The binder covers a largely helical patch on its target, a DNA-binding transcriptional regulator of the MarR family. Aliphatic side chains lie among charged ones along this surface, and neighbouring loops add a tyrosine and a tryptophan. The binder is a nanobody, numbered here sequentially along its chain. All structures and outcomes that follow are computational predictions, judged at the interface, and none is measured.

Target sequence: MDYSLEQSVGFMLGLTHRKTSALLAAQFKPYDITTEQFSVLFNVVRKEGVNQKEMAGFVFKDQPTTARIIDLLEKKGWVERRTSDQDRRAYLLYPTKDGKALIDVLVPIEREMNKKLAEGIPEDQMEAFKHTLSLINHNL

Starting nanobody: QLQLVESGGGLVQAGGSLRLSCTASGSADVMGWFRQGPGKEREFVAYIILSFGSTYYADSVKGRFTISRDNAKNTLYLQMNSLKSEDTAVYYCAAFIFKGGAKVVWGKGTRVTVSS

Predicted complex (target, then binder):
């Protein structure tokens, strides 16, 4: 029986993820922002008024790591914390004017990278692939 | 300290054209135009990546507005054609400097009013 680890779904996903993450990190390097910071800032802009626990869920990270990223974004002037009316020890996350403007610049860069990933691949195959990824995520 | 000075705003009839200018006192990595309509939040219009010349537009202005730059004059332009009443806003020049954690520098704005 010829088992190929390289043909397993888990290995292929891990390899593809490492390659795409390295490409995006290189694209963001001139802008002095990490892909993790981009992900958090993007979700703060899309989902204004969520707390840090909710944000950790959206970006699939533990709460201490997410809090550290938010601290950095706040120090950079891109995110602000506001006191929650429901829990004064909980903070709600809002983007600043500068943070919104920065996301407007960075999103097209991310979109262009995704166009490169799909180059030469029929659109119906890419849509089927995305659907399959969603099904796999539901099994996890 | 980078400073941005906008000009070219004014009153124009729907269907008309205007060209906005923004003169920068120094260099930036990205420059662009944002706008704020009455009672609205500031929104993205267009930007240009200065090192590559790549341009990006908000969907609402694509095909009607053209962003460009004259490097010799250190001046950013926004050519606005086929203007609509919804384009009425204060238009802000913005510059992005990414070294040392991205910073956005804003101009004071120039008012554009599109009459029906």
């Amino acid at each position: 029986m010829d088992y190929s680890l390289e043909q397993s779904v888990g290995f292929m996903l891990g390899l593809t993820h490492r390659k795409t993450s390295a490409l995006l990190a290189a694209q963001f390097k001139p802008y002095d922002i990490t892909t993790e910071q981009f992900s958090v800032l993007f979700n703060v802009v899309r989902k204004e008024g969520v707390n840090q626990k909710e944000m950790a869920g959206f970006v699939f990270k533990d709460q201490p790591t997410t809090a550290r990223i938010i601290d950095l974004l706040e120090k950079k002037g891109w995110v602000e914390r506001r006191t929650s009316d429901q829990d004064r020890r909980a903070y709600l996350l809002y983007p600043t004017k500068d943070g919104k403007a920065l996301i407007d610049v960075l999103v097209p860069i991310e979109r262009e990278m995704n166009k490169k990933l799909a180059e030469g691949i029929p659109e119906d195959q890419m849509e089927a692939f995305k659907h399959t990824l969603s099904l796999i995520n539901h099994n996890l | 300290q980078l400073q941005l000075v906008e000009s070219g705003g004014g009153l124009v009839q729907a269907g008309g054209s205007l060209r906005l200018s923004c003169t920068a006192s120094g260099s930036a990595d990205v420059m662009g135009w944002f706008r704020q309509g009455p009672g609205k939040e500031r929104e993205f219009v267009a930007y240009i990546i200065l090192s590559f010349g790549s341009t990006y537009y908000a969907d609402s202005v694509k095909g009607r507005f053209t962003i460009s730059r004259d490097n010799a004059k250190n001046t950013l332009y926004l050519q606005m054609n086929s203007l609509k009443s919804e384009d009425t806003a204060v238009y802000y020049c913005a510059a992005f400097i990414f070294k040392g954690g991205a910073k956005v520098v804003w101009g004071k704005g120039t008012r554009v009013t599109v009459s029906s």

The first design makes the mutation V30→I in the nanobody's first binding loop, where valine rests against target V105. It is predicted to bind better than the starting nanobody and becomes the incumbent, the best design so far and the basis for further mutations. Isoleucine keeps the same partner, and its extra methylene probably fills the space beside this nonpolar residue more completely.

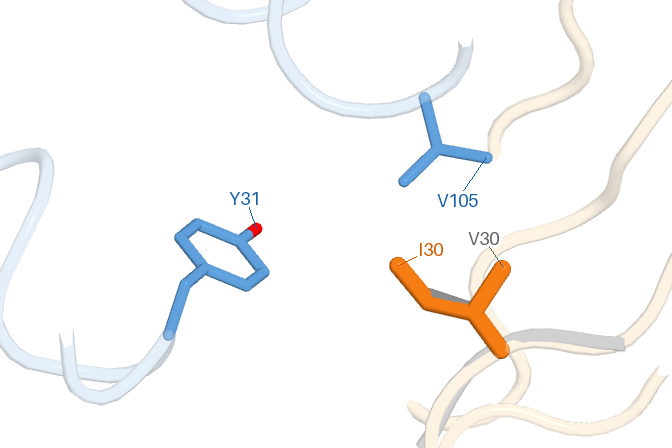
V30→I beside target Y31 and V105, with the old side chain in gray, the new one in orange and target residues in blue. Dashes in these pictures mark polar contacts in a single prediction; the text goes by what most predictions agree on, which may be fewer bonds.

The next design combines Y47→D with A102→K. Binder Y47, in the framework, hydrogen-bonds to the backbone of target V105 and lies against V105 and P108, while A102, in the third binding loop, touches target W78. Predicted binding is greatly reduced, and the nanobody cannot be placed reliably. Both mutations bring charge to nonpolar contacts, so either could be responsible.

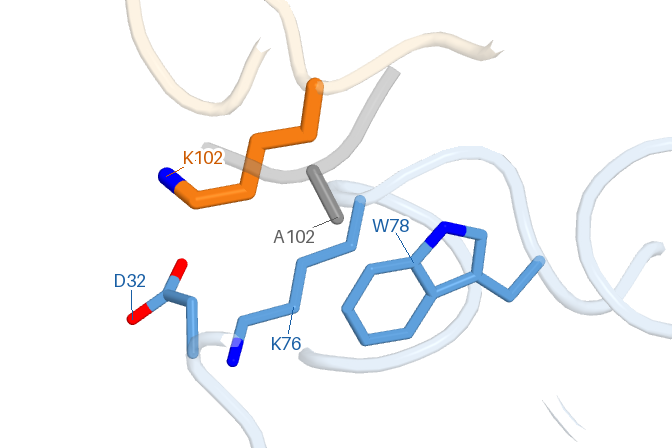
A102→K with target D32, K76 and W78.

Y47→V alters the same tyrosine, this time alongside F98→E, which replaces a third-loop ring lying against target Y31 and L102. The pair is predicted to destabilize the complex severely, leaving no dependable arrangement to inspect. Valine cannot supply the tyrosine's hydrogen bond, and glutamate would be costly to bury, but their effects cannot be separated.

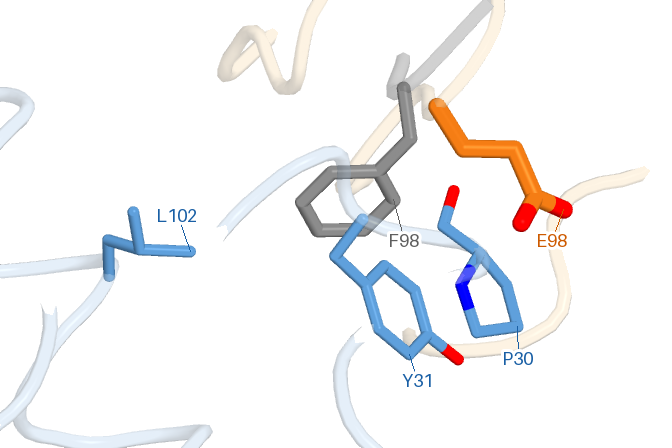
F98→E with target P30, Y31 and L102.

Just beyond the second binding loop, Y56→W enlarges a ring that leans on target P108. This design is predicted to bind far worse, and no trustworthy binding geometry emerges. Aromatic rings often pair well with proline, so the difficulty may lie in the size or shape of the indole.

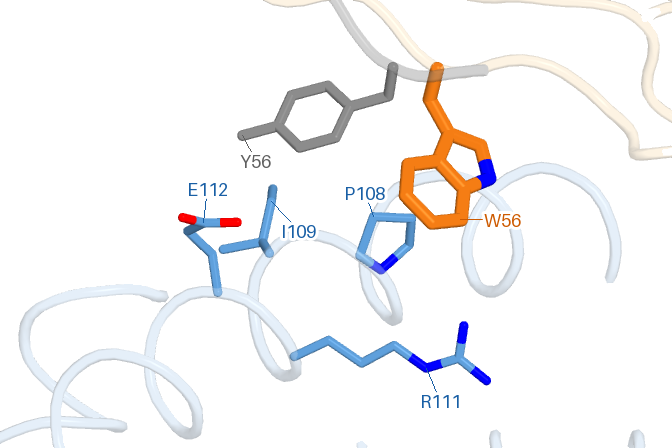
Y56→W with target P108, I109, R111 and E112.

A102→M lengthens the small side chain that meets target W78 while keeping it nonpolar. Predicted binding falls sharply, and the nanobody's position becomes uncertain. Methionine is usually a good partner for tryptophan, which suggests that this site has room for little more than a methyl group.

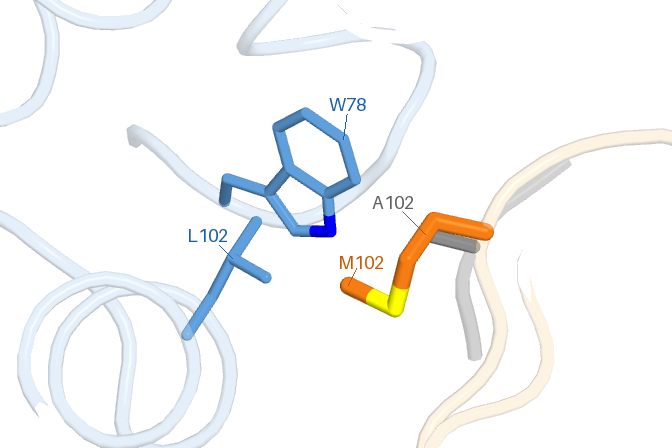
A102→M with target W78 and L102.

Two leucines enter with I49→L and F98→L, in place of the isoleucine touching target I109 and the ring against target Y31 and L102. The result is a much less stable predicted complex with no well-defined orientation. Both positions remain hydrophobic, so shape probably matters at one or both: leucine branches differently from isoleucine and lacks the flat face of phenylalanine.

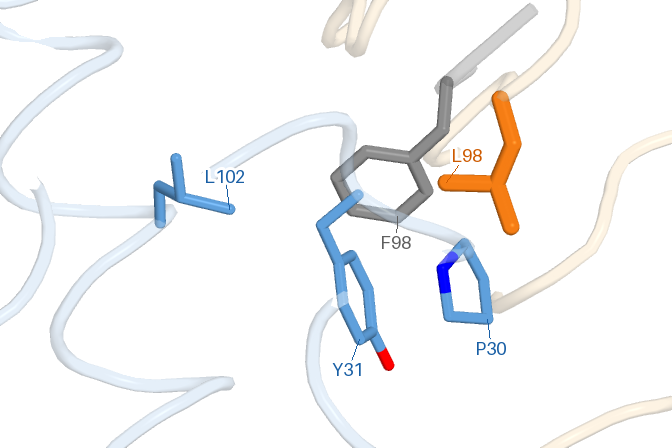
F98→L with target P30, Y31 and L102.

Near the end of the third loop, V104→Y puts an aromatic ring where valine contacts target D98. The design is predicted to bind much worse. Its contacts cannot be assigned with confidence, but tyrosine may simply be too large to fit against the helix.

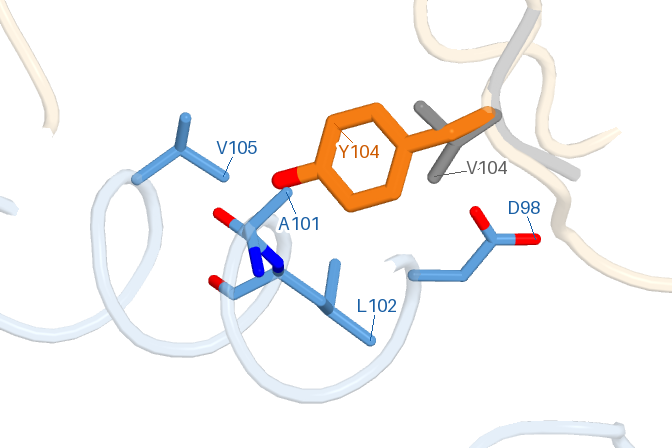
V104→Y laid onto the incumbent's pose, with target D98, A101, L102 and V105.

Another design changes that same neighbour of target D98 by V104→I and adds L50→F at a second-loop position with no consistent target contact. Predicted binding is improved, and both mutations join I30 in the incumbent. I104 retains the contact with D98 and also reaches target W78, whereas F50 finds no regular partner. A modest extension toward the tryptophan is a plausible source of the gain, although neither mutation is tested alone.

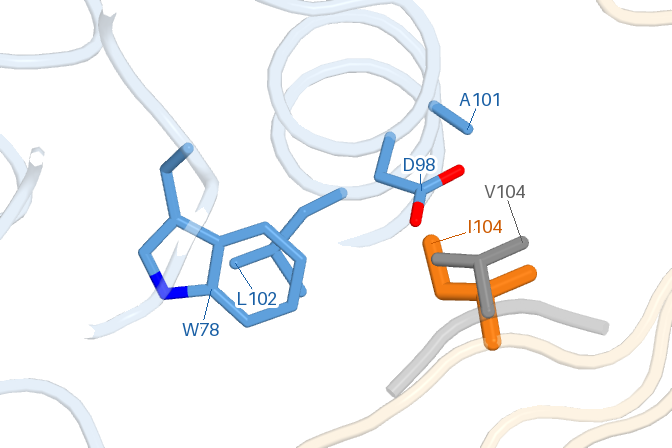
V104→I with target W78, D98, A101 and L102.

I49→T places a smaller, polar side chain where isoleucine meets target I109. The mutation is predicted to destabilize the complex and is not kept. Threonine makes no lasting contact, and elsewhere binder I104 loses touch with target W78. The isoleucine pairing may therefore help seat the nanobody across the wider patch.

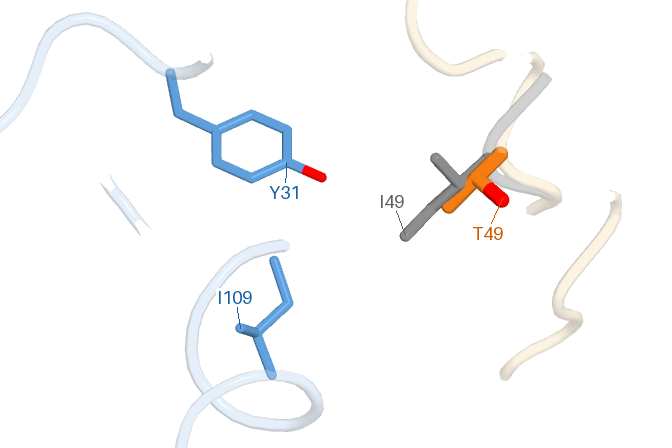
I49→T with target Y31 and I109.

G101→P and K103→G change third-loop residues that only graze target D32 and W78, respectively. Predicted binding is reduced by a large margin, with no reliable placement of the binder. Proline restricts the backbone and glycine loosens it, so either might disturb the intervening A102, whose backbone hydrogen-bonds to target D32 in the incumbent.

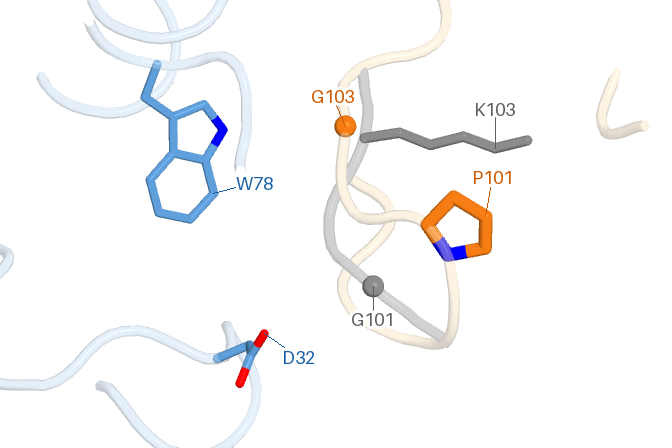
G101→P and K103→G with target D32 and W78.

A102→K now appears alone, replacing the alanine that makes this backbone bond and sits against target W78. The design is predicted to bind far worse, and its docking is unresolved. Lysine is thus damaging even with binder Y47 intact. Because uncharged methionine also fares badly here, bulk is a likelier common cause than charge.

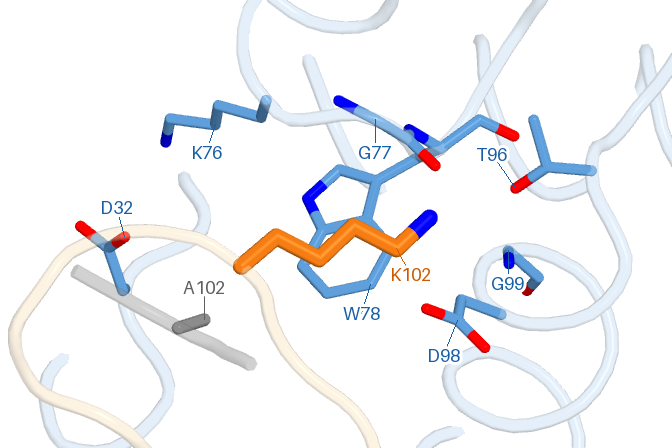
A102→K laid onto the incumbent's pose, with nearby target residues including D32, W78 and D98.

F98→Y adds a hydroxyl to the ring against target Y31 and L102, while K103→L replaces the lysine that brushes target W78. Together they are predicted to destabilize the complex greatly, and no clear binding mode remains. Burying the hydroxyl could be costly, or the loop may depend on its lysine. Neither position is ever changed alone, so the cause stays open.

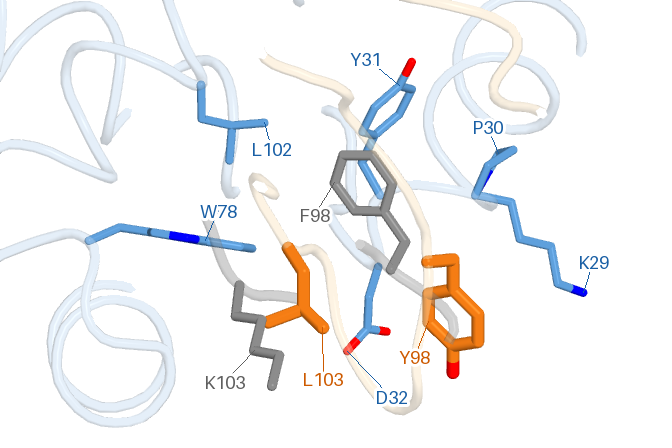
F98→Y and K103→L among target residues including Y31, D32, W78 and L102.

In the second loop, F52→D exchanges a ring with no persistent target contact for a small acidic group. This design is predicted to bind better and becomes the incumbent. Aspartate has no steady partner either, so the contacts do not explain the gain.

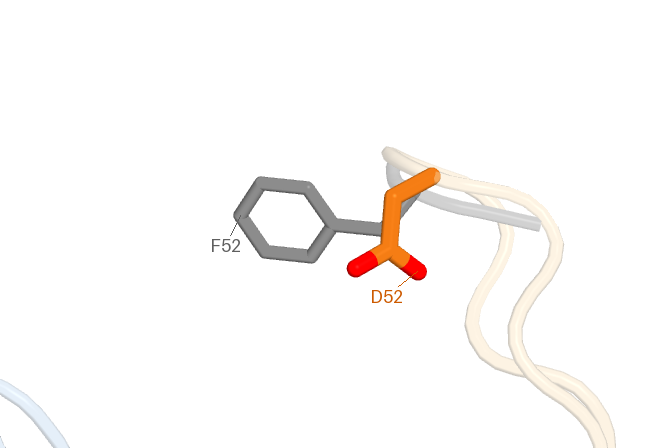
F52→D, with no target residue close enough to be drawn.

Y56→T shortens the side chain resting on target P108. Predicted binding is essentially unchanged, and the incumbent keeps its tyrosine. Threonine still touches the proline. Taken with the tryptophan variant, this suggests that a modest contact suffices here and that extra bulk is harder to accommodate than a missing ring.

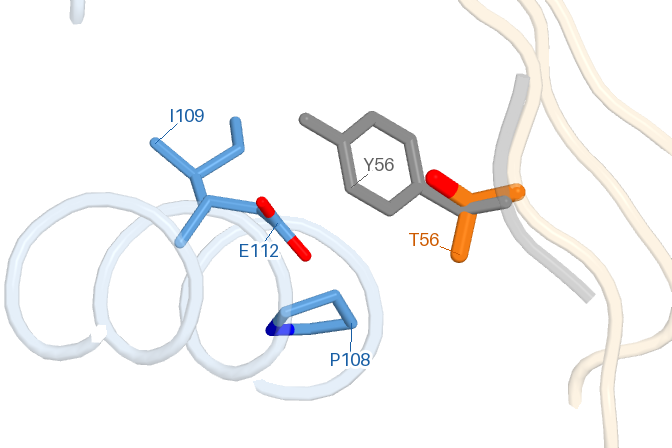
Y56→T with target P108, I109 and E112.

Y47→L and F96→I replace two rings facing the helix: the tyrosine against target V105 and P108, and a third-loop phenylalanine spanning target A101, L102 and V105. Predicted binding is reduced, so the incumbent stands. The nanobody adopts a different pose, with L47 against target I109 and I96 against target Q27, and the tyrosine's hydrogen bond is gone. One or both rings probably help hold the original alignment.

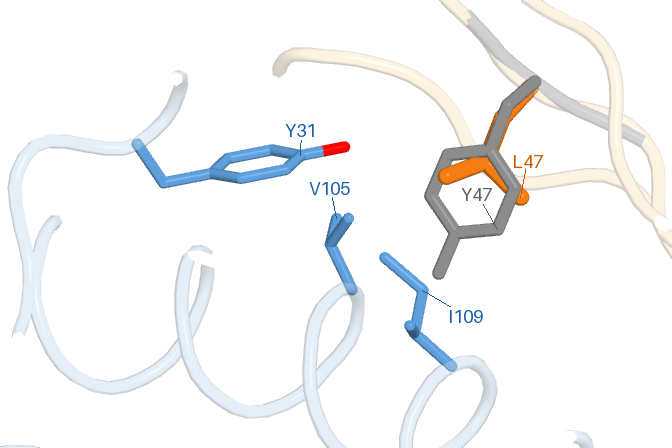
Y47→L with target Y31, V105 and I109, the old binder laid onto the new pose.

The best design overall carries V30→I, L50→F, F52→D and V104→I. It is predicted to bind far better than the starting nanobody, and its interface is modelled with moderate confidence.

Best design: QLQLVESGGGLVQAGGSLRLSCTASGSADIMGWFRQGPGKEREFVAYIIFSDGSTYYADSVKGRFTISRDNAKNTLYLQMNSLKSEDTAVYYCAAFIFKGGAKIVWGKGTRVTVSS

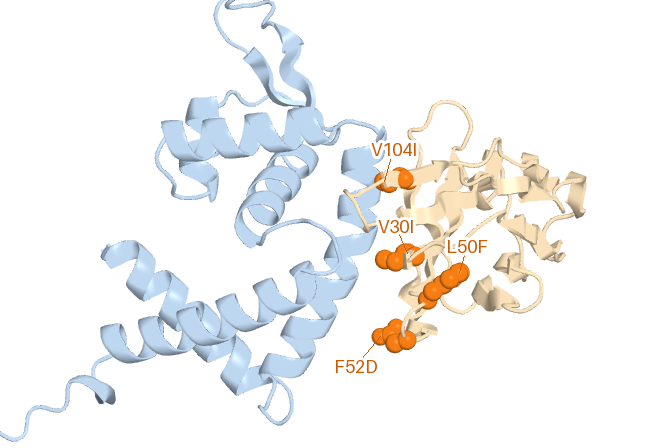
The whole final complex, with the target in pale blue, the binder in pale orange and side chains that differ from the start as orange spheres.

Against this target, the predictions favor closely fitted nonpolar side chains over the helix from A101 to I109 and the adjacent Y31 and W78. On the binder, that means aromatic rings at Y47, F96 and F98, although the evidence for each comes from paired mutations, and isoleucine at 30, 49 and probably 104. Position 102 does best as alanine, and 56 accepts tyrosine or threonine. Away from direct contact, aspartate is preferred to phenylalanine at 52.

Polar links complete the modelled interface: binder Y47 to the backbone of target V105, the binder A102 backbone to target D32, binder W106 to target D98, and a salt bridge from binder E41 to target K100. E41 and W106 are untested, as are binder F34 and F44, which also lie against the helix. The predictions disfavor long side chains at binder position 102, a large ring at 104, tryptophan at 56 and a small polar residue at 49. More tentatively, they argue against putting charge in place of the contacting rings or altering the loop residues on either side of A102.